# Tuning a minibinder against a TlpA family disulfide reductase

The target is a TlpA family protein disulfide reductase from Acidobacteriota, possibly just one domain of it: MKTLATAAFLTAILTLSLSAQSSVPVGSAAPAFSGVSMDGIQIDLDDLRGSVVVLTFWSTRCSICHTEMPKVNSLVGDYDRRKVAFLSLTMENSEKINSYLRRNRLASEILPDSFGVVLKYADRGSNGVINMGFPAYFVIDKDGIVQHRSSGYDKTPQVAAAIDELVTR

The starting design is an 87-residue minibinder: SERRRLRRRLLRLLRRHTVDGEVVNFDGDAQREFIEILDALAAVEGSTGRGAAEALRELDPSDPAVDFVIAYVREDLAEAIEEEEAA

Structure prediction before any mutation:
């Protein structure tokens, strides 16, 4: 029956149109998550519909992040908080983040303990191994669709450009 | 202390299930044991491990993403022990 072979082809085609190395390609729905911020506030991604959402995955142990997070702080200051939500997500617990914050500043909302979110957003290699370089950025439009992703050094101008485009839509 | 005892249990479990930084012999029993210790550590002090235990509960023990979680747990434990020794 052509339907089983077609279903296998359609399954393979659907698999091929989803990048083998990207779990959350541009144009896809942002994986849902919720978490409790460092301030004790429950944050649910679905509740942020209507706003542009910027996710930054980072770690206190990430040397590139130490250089780049001050630039993210500047971005937070450039936008109306009712139009753009900035969330910084880390696998680290709140105790480690509190220690970091005694000598460093982060303007975004901080979600500690975010292993589950990392697993949803990280790319998987061909052997299934998790790949996510920090800092990792995802810009999500008002309808919950990922419109930009990037990682590493000196990406905040691209993040800003994405935000500017999406807030005018 | 209970924290110190649990950290030593976790260290022994890690040594049993990693070789040269790679996870080995990770089955459902190993997964349950990791989760038990990580939950116990979180309960004692709200410490490292809560997010890792939650992640492990959602993973099949054969999922390669286990390597990512266990690597983090290993690095975090090493840092905690180092900080304790410096105090």
């Amino acid at each position: 029956m052509k339907t089983l072979a077609t279903a296998a082809f359609l399954t393979a085609i659907l698999t091929l149109s989803l990048s083998a190395q990207s779990s959350v390609p541009v144009g896809s729905a942002a994986p849902a998550f919720s978490g409790v911020s460092m301030d004790g506030i429950q944050i649910d991604l679905d509740d942020l519909r209507g706003s542009v959402v910027v996710l930054t995955f980072w770690s206190t142990r990430c040397s590139i992040c130490h250089t780049e997070m001050p630039k993210v702080n500047s971005l937070v200051g450039d936008y109306d908080r009712r139009k753009v939500a900035f969330l910084s997500l880390t696998m680290e617990n709140s105790e480690k983040i509190n220690s970091y914050l005694r000598r460093n500043r982060l303007a975004s909302e901080i979600l500690p303990d975010s292993f589950g979110v990392v697993l949803k957003y990280a790319d998987r290699g061909s052997n299934g191994v998790i790949n996510m370089g920090f800092p990792a950025y995802f810009v999500i439009d008002k309808d919950g669709i990922v419109q930009h992703r990037s990682s590493g050094y000196d990406k905040t101008p691209q993040v800003a450009a994405a935000i500017d485009e999406l807030v005018t839509r | 202390s209970e924290r110190r005892r649990l950290r030593r249990r976790l260290l022994r479990l890690l040594r049993r299930h990693t070789v040269d930084g790679e996870v080995v012999n990770f089955d459902g029993d190993a997964q349950r044991e990791f989760i038990e210790i990580l939950d116990a550590l979180a309960a004692v002090e709200g410490s490292t491990g809560r997010g890792a235990a939650e992640a492990l509960r959602e993973l099949d023990p054969s999922d390669p993403a286990v390597d990512f979680v266990i690597a983090y747990v290993r690095e975090d434990l090493a840092e905690a022990i180092e900080e304790e020794e410096a105090a």

The site centers on the target's hydrophobic Met91, Phe115, Val118, Leu119 and Ile130, bordered by charged Arg61, Glu92, Lys96 and Arg124. The binder covers it mainly with helices 3 and 4 and the loop between them.

All structures and binding effects here come from computation, not experiment. Each variant is built on, and compared with, the best design so far, called the baseline.

## 1. F68Y

Does F68Y gain or lose affinity?

Result: Neither, by prediction. The binder's Phe68, in helix 4, lies against the target's Met91, Phe115, Val118 and Ile130. Tyrosine keeps the aromatic ring and trades Val118 for Leu119, apparently an even exchange. Phe68 stays.

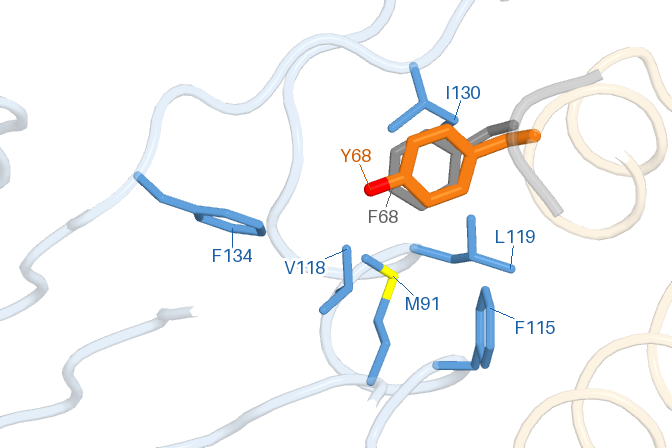
F68Y beside the target's Met91, Phe115, Val118, Leu119 and Ile130, with the old side chain gray, the new one orange and target residues blue. Throughout, dashed lines are the polar contacts of just the one model drawn; the description keeps to bonds found in a majority of the models.

## 2. Y72N

What does Y72N do to binding?

Result: It enhances predicted binding. The binder's Tyr72, one turn further along, touches the target's Met91, Glu92 and Phe115. Asparagine gives up Glu92 but hydrogen-bonds to the target's Arg61, which also gains packing from the binder's Glu79. A compact amide may suit this polar border better than a bulky ring. Y72N joins the baseline.

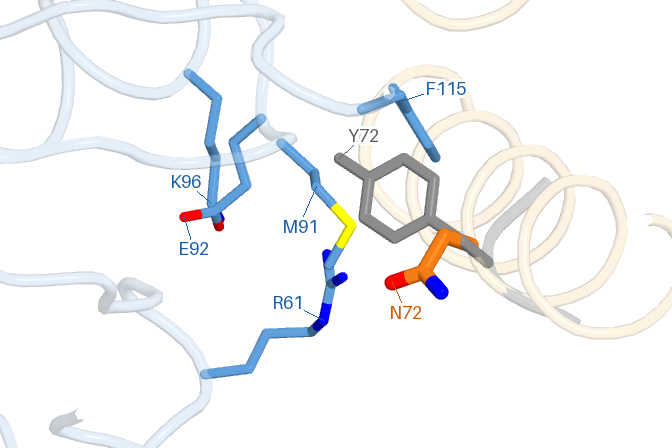
Y72N with the target's Arg61, Met91, Glu92 and Phe115.

## 3. L59G/E79N

True or false: does L59G/E79N favor binding?

Result: False; it is predicted to disfavor binding. Glycine removes the contact between the binder's loop residue Leu59 and the target's Leu119, although the binder's Ala65 now reaches it. In helix 4, Asn79 only grazes the target's Arg61, whereas Glu79 forms salt bridges with both Arg61 and Lys96. Either loss could be responsible, and neither substitution is kept.

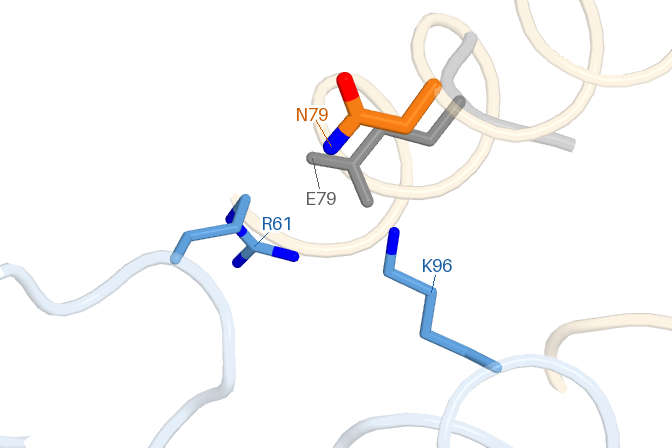
E79N with the target's Arg61 and Lys96.

## 4. F68Y

With Asn72 in place, is the F68Y variant a stronger or weaker binder than the baseline?

Result: Neither; modelled binding looks about equal. The binder's Phe68 now nestles among the target's Met91, Val118, Leu119 and Ile130. Tyrosine holds all but Leu119, and its hydroxyl brings no evident benefit. The baseline stands.

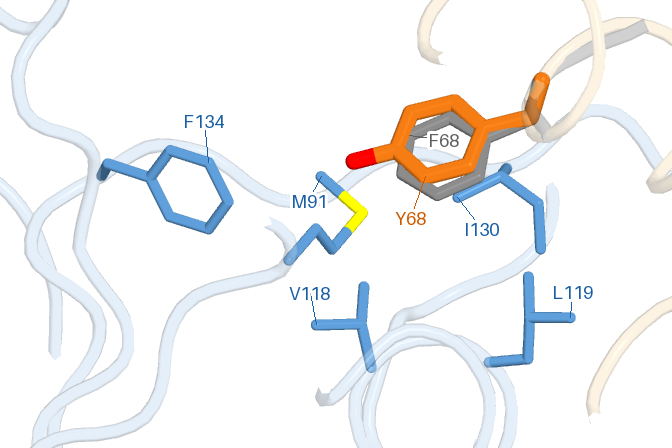
F68Y among the target's Met91, Val118, Leu119 and Ile130.

## 5. D63E

How does D63E bind compared with the baseline?

Result: More weakly, in the model. The binder's Asp63, in the loop before helix 4, forms a salt bridge with the target's Arg124. Glutamate has the same charge but finds no lasting partner, and the binder's Pro64 slips off the target's Val129. The extra methylene probably misplaces the carboxylate, so Asp63 stays.

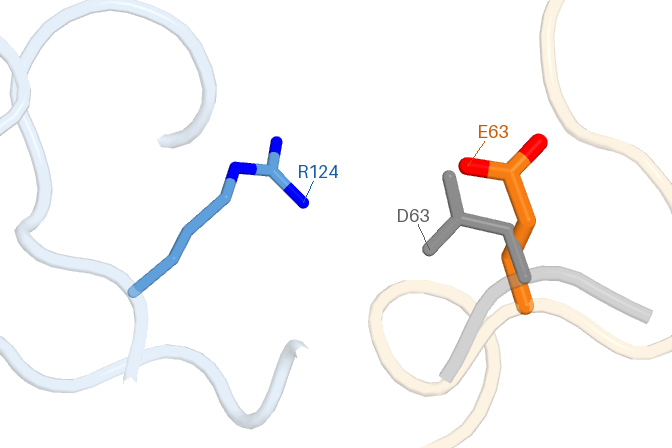
D63E near the target's Arg124.

## 6. A52L

Does A52L raise or lower affinity?

Result: It lowers predicted affinity. The binder's Ala52, in helix 3, rests on the target's Phe115. Leucine does too, but the binder's Pro64, Val69 and Glu79 lose packing against the target's Val129, Phe115 and Arg61, respectively. The larger side chain may wedge the surfaces apart. Ala52 is retained.

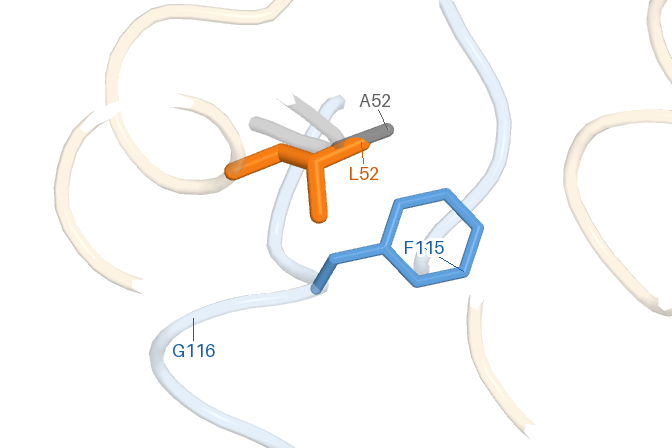
A52L with the target's Phe115 and Gly116.

## 7. D76N/E79K

What effect does D76N/E79K have on binding?

Result: It enhances computed binding. Both binder positions lie in helix 4. Asn76 replaces aspartate's salt bridge to the target's Arg61 with a hydrogen bond to the target's Met91 backbone. Lys79 gives up glutamate's salt bridges and only brushes Arg61.

The binder's Val69 and Val73 also gain contacts with the target's Leu119 and Phe115, respectively, while the binder's Thr48 loses packing on the target's Asn93. The helix may sit more snugly, but this variant cannot say which substitution helps. Both enter the baseline.

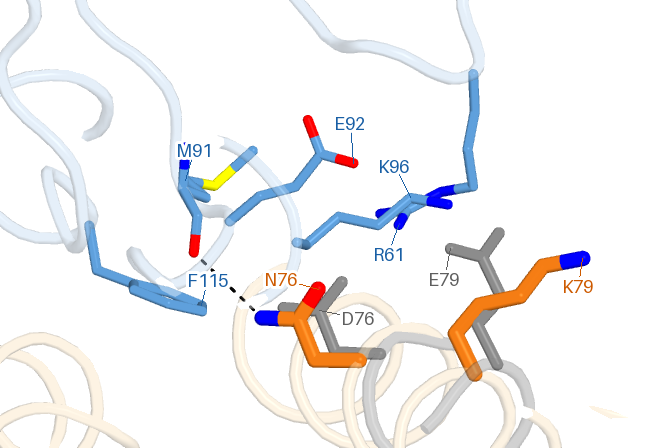
D76N/E79K with the target's Arg61, Met91, Glu92 and Lys96.

## 8. P64E

Is it true that P64E favors binding?

Result: False; it is predicted to disfavor binding strongly. The binder's Pro64 starts helix 4 and lies against the target's Gly128 and Val129. With glutamate, no reliable bound arrangement emerges. Proline's rigid ring plausibly both shapes the helix start and fits the target's strand. It stays.

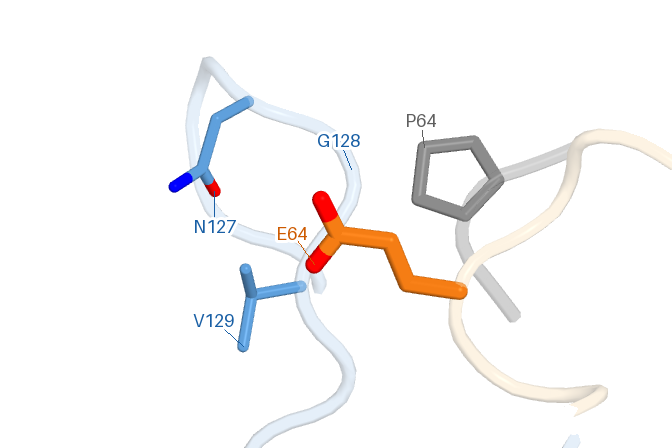
P64E beside the target's Asn127, Gly128 and Val129.

## 9. G51R/P64T

Does G51R/P64T strengthen or weaken binding?

Result: It weakens predicted binding greatly, leaving no dependable docking position. The binder's Gly51, in helix 3, skims the target's Asp113, Phe115 and Gly116, where arginine may lack room. Threonine removes Pro64's ring from beside the target's strand. Either could do the damage, and both are dropped.

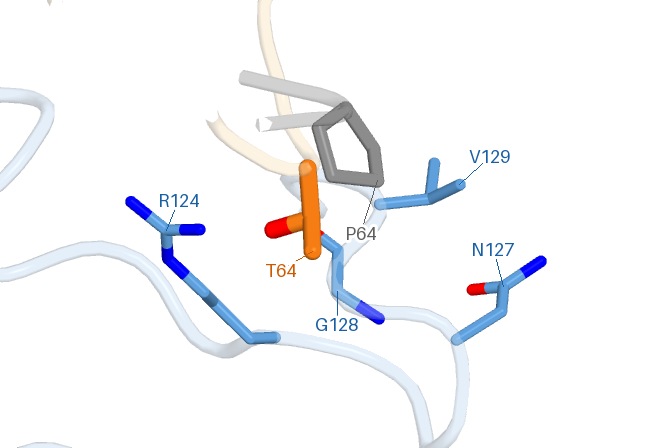
P64T, laid onto the baseline's pose, with the target's Arg124, Asn127, Gly128 and Val129.

## 10. F68T

How tightly does F68T bind relative to the baseline?

Result: Much more weakly, in the model, which cannot place it with confidence. Threonine is small and polar, and probably cannot fill the space the binder's Phe68 occupies among the target's Met91, Val118, Leu119 and Ile130. Phe68 remains.

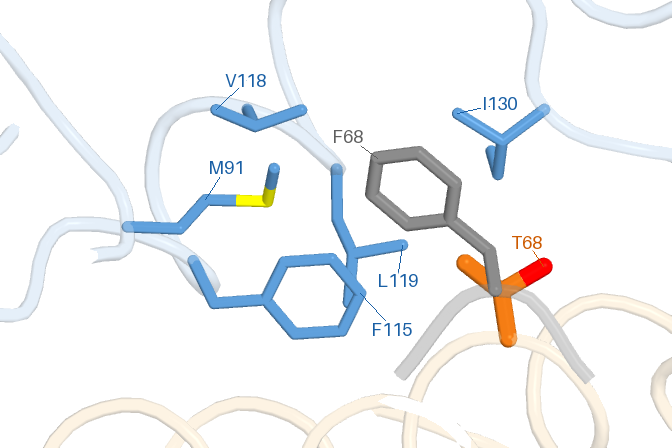
F68T with the target's Met91, Val118, Leu119 and Ile130.

## 11. F68Y

On the baseline carrying Asn76 and Lys79, does F68Y gain or lose affinity?

Result: It loses a great deal of predicted affinity, and its placement becomes uncertain. The binder's Phe68 touches the same four target residues as in variant 4, so its contacts do not explain the difference. Perhaps this baseline leaves less room for a hydroxyl. Tolerance in one background need not transfer to another, and Phe68 stays.

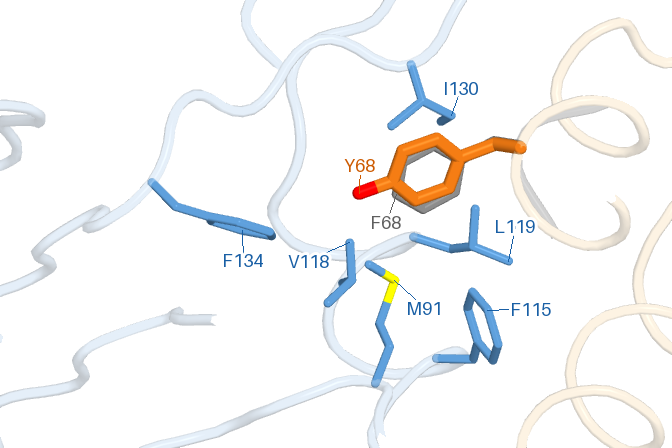
F68Y near the target's Met91, Phe115, Val118, Leu119 and Ile130.

## 12. D63N/E75F

What does D63N/E75F do to binding?

Result: It severely impairs predicted binding, leaving no trustworthy complex. Asparagine removes the charge that pairs the binder's Asp63 with the target's Arg124. In helix 4, phenylalanine replaces the acidic Glu75, which lies against the target's Arg61. Both remove an acid beside an arginine, but their effects cannot be separated. Neither is kept.

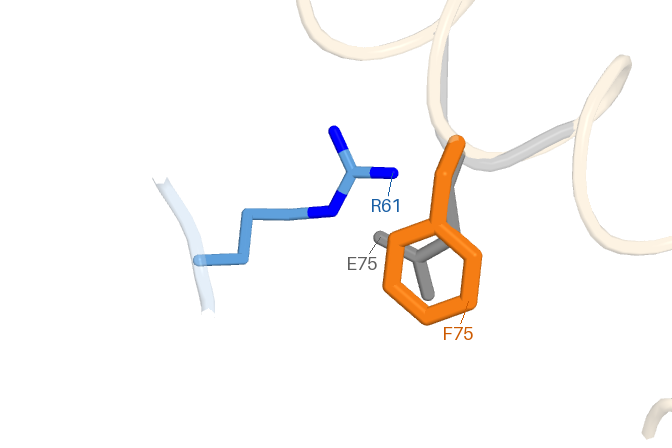
E75F, laid onto the baseline's pose, beside the target's Arg61.

## 13. N76Q/K79E

True or false: does N76Q/K79E favor binding?

Result: False; predicted binding is essentially unaffected. The binder's Gln76 keeps the hydrogen bond to the target's Met91 backbone and also touches Phe115. Glu79 packs against the target's Arg61 and forms a salt bridge with Lys96, but approaches the like-charged Glu92. The binder's Val69 loses the target's Leu119. Gains and losses may cancel, and the baseline is unchanged.

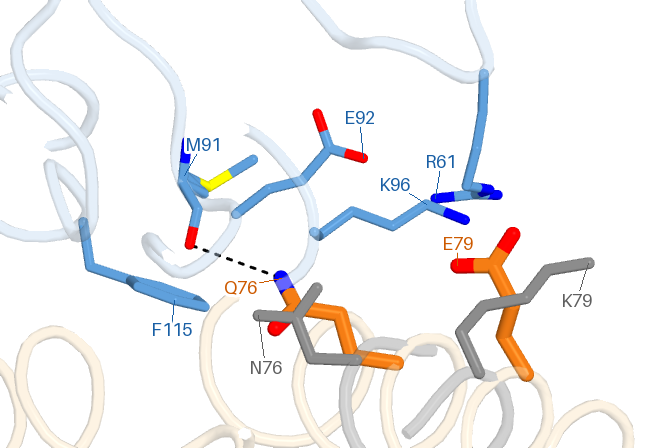
N76Q/K79E with the target's Arg61, Met91, Glu92, Lys96 and Phe115.

## 14. F68I

Does the F68I variant hold the target better or worse than the baseline does?

Result: Far worse, as computed, with no convincing bound position. Isoleucine is hydrophobic, but its shorter, branched shape probably cannot span the target's Met91, Val118, Leu119 and Ile130 as the binder's flat Phe68 ring does. The substitution is discarded.

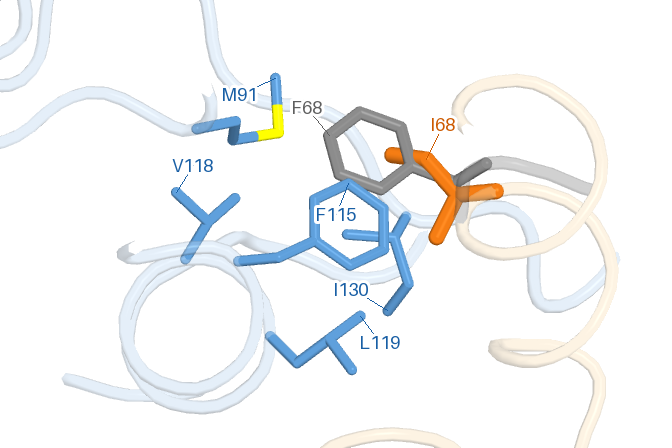
F68I among the target's Met91, Val118, Leu119 and Ile130.

## 15. A55I/L59V

How does A55I/L59V compare with the baseline?

Result: It is predicted to bind much more weakly, and its docking is unresolved. Isoleucine adds bulk where the binder's Ala55, in helix 3, meets the target's Phe115. Valine shortens the binder's Leu59, which reaches the target's Leu119. Crowding, lost reach or both could be responsible. Neither is adopted.

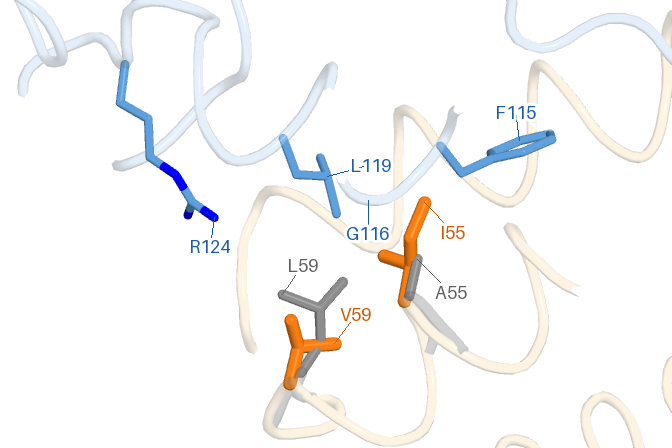
A55I/L59V, laid onto the baseline's pose, with the target's Phe115, Gly116 and Leu119.

## 16. K79E

Does K79E alone gain or lose affinity?

Result: It gains predicted affinity. Where the binder's Lys79 hardly meets the target, glutamate packs against the target's Arg61 and Lys96 and forms a salt bridge with Arg61, apparently outweighing repulsion from nearby Glu92. The binder's Asn76 adds a hydrogen bond to Arg61, and its Thr48 regains the target's Asn93.

K79E joins the baseline. Because it restores the original residue, it singles out D76N as the useful part of variant 7. It also suggests that glutamine at 76 offsets glutamate's benefit in variant 13.

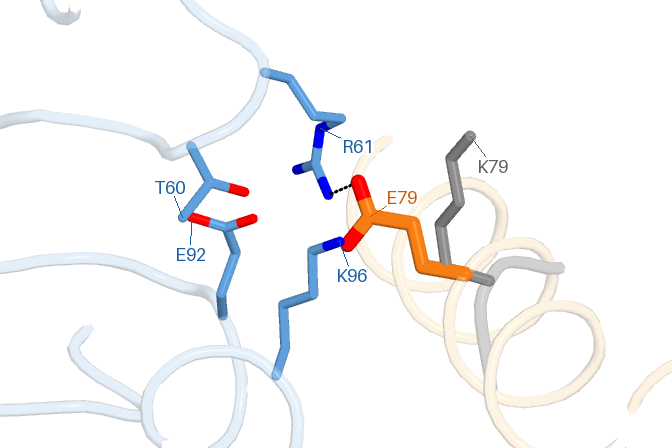
K79E with the target's Arg61, Glu92 and Lys96.

## 17. N72S

What effect does N72S have on binding?

Result: It greatly impairs predicted binding. The binder's Asn72 now touches the target's Met91 and Phe115, and so does serine, so the contacts do not explain the drop. Serine may simply fill the space too poorly. Asn72 stays.

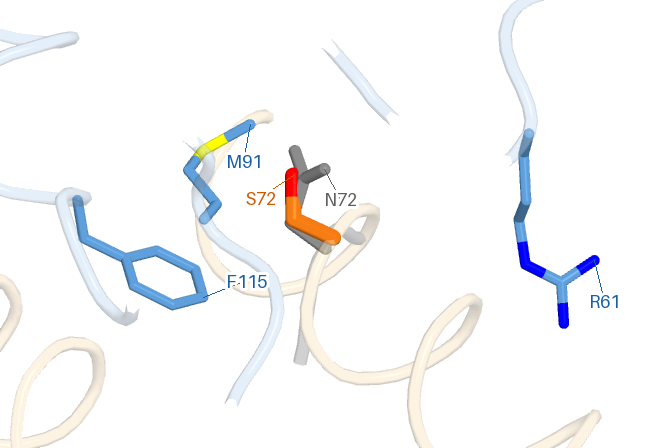
N72S with the target's Arg61, Met91 and Phe115.

## The resulting design

The best design is variant 16, which differs from the start only by Y72N/D76N: SERRRLRRRLLRLLRRHTVDGEVVNFDGDAQREFIEILDALAAVEGSTGRGAAEALRELDPSDPAVDFVIANVRENLAEAIEEEEAA

It is predicted to bind far better than the starting design, with a confidently modelled interface.

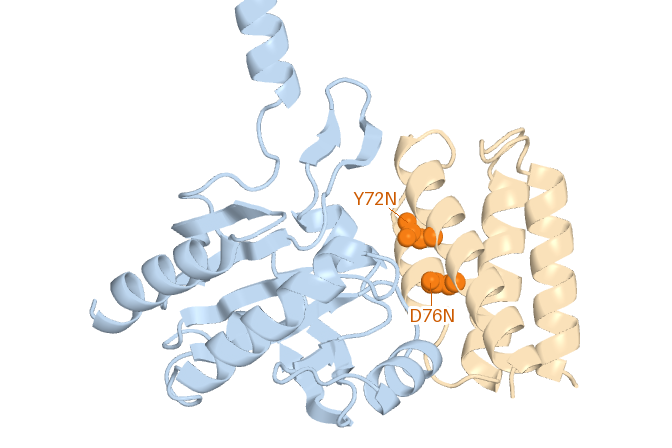
The whole final complex, with the target pale blue, the binder pale orange and side chains that differ from the start as orange spheres.

## What this target wants

At the hydrophobic center, the predictions favor phenylalanine at binder position 68. Threonine and isoleucine fare badly, and tyrosine is at best neutral. The target's Phe115 is flanked by the binder's Ala52, Ala55, Val69 and Val73, and extra bulk at 52 is disfavored. The binder's Gly51, Ala55, Leu59 and Glu75 seem worth keeping, although each is changed only alongside another residue.

At the start of helix 4, the predictions favor the binder's Asp63 for the target's Arg124, and its Pro64 against the target's Gly128 and Val129. Glutamate is best avoided at both.

Further along, they favor asparagine over tyrosine or serine at binder position 72, and asparagine at 76, where it hydrogen-bonds to the target's Arg61 and Met91 backbone. At binder position 79, they prefer glutamate to lysine, facing the target's basic Arg61 and Lys96.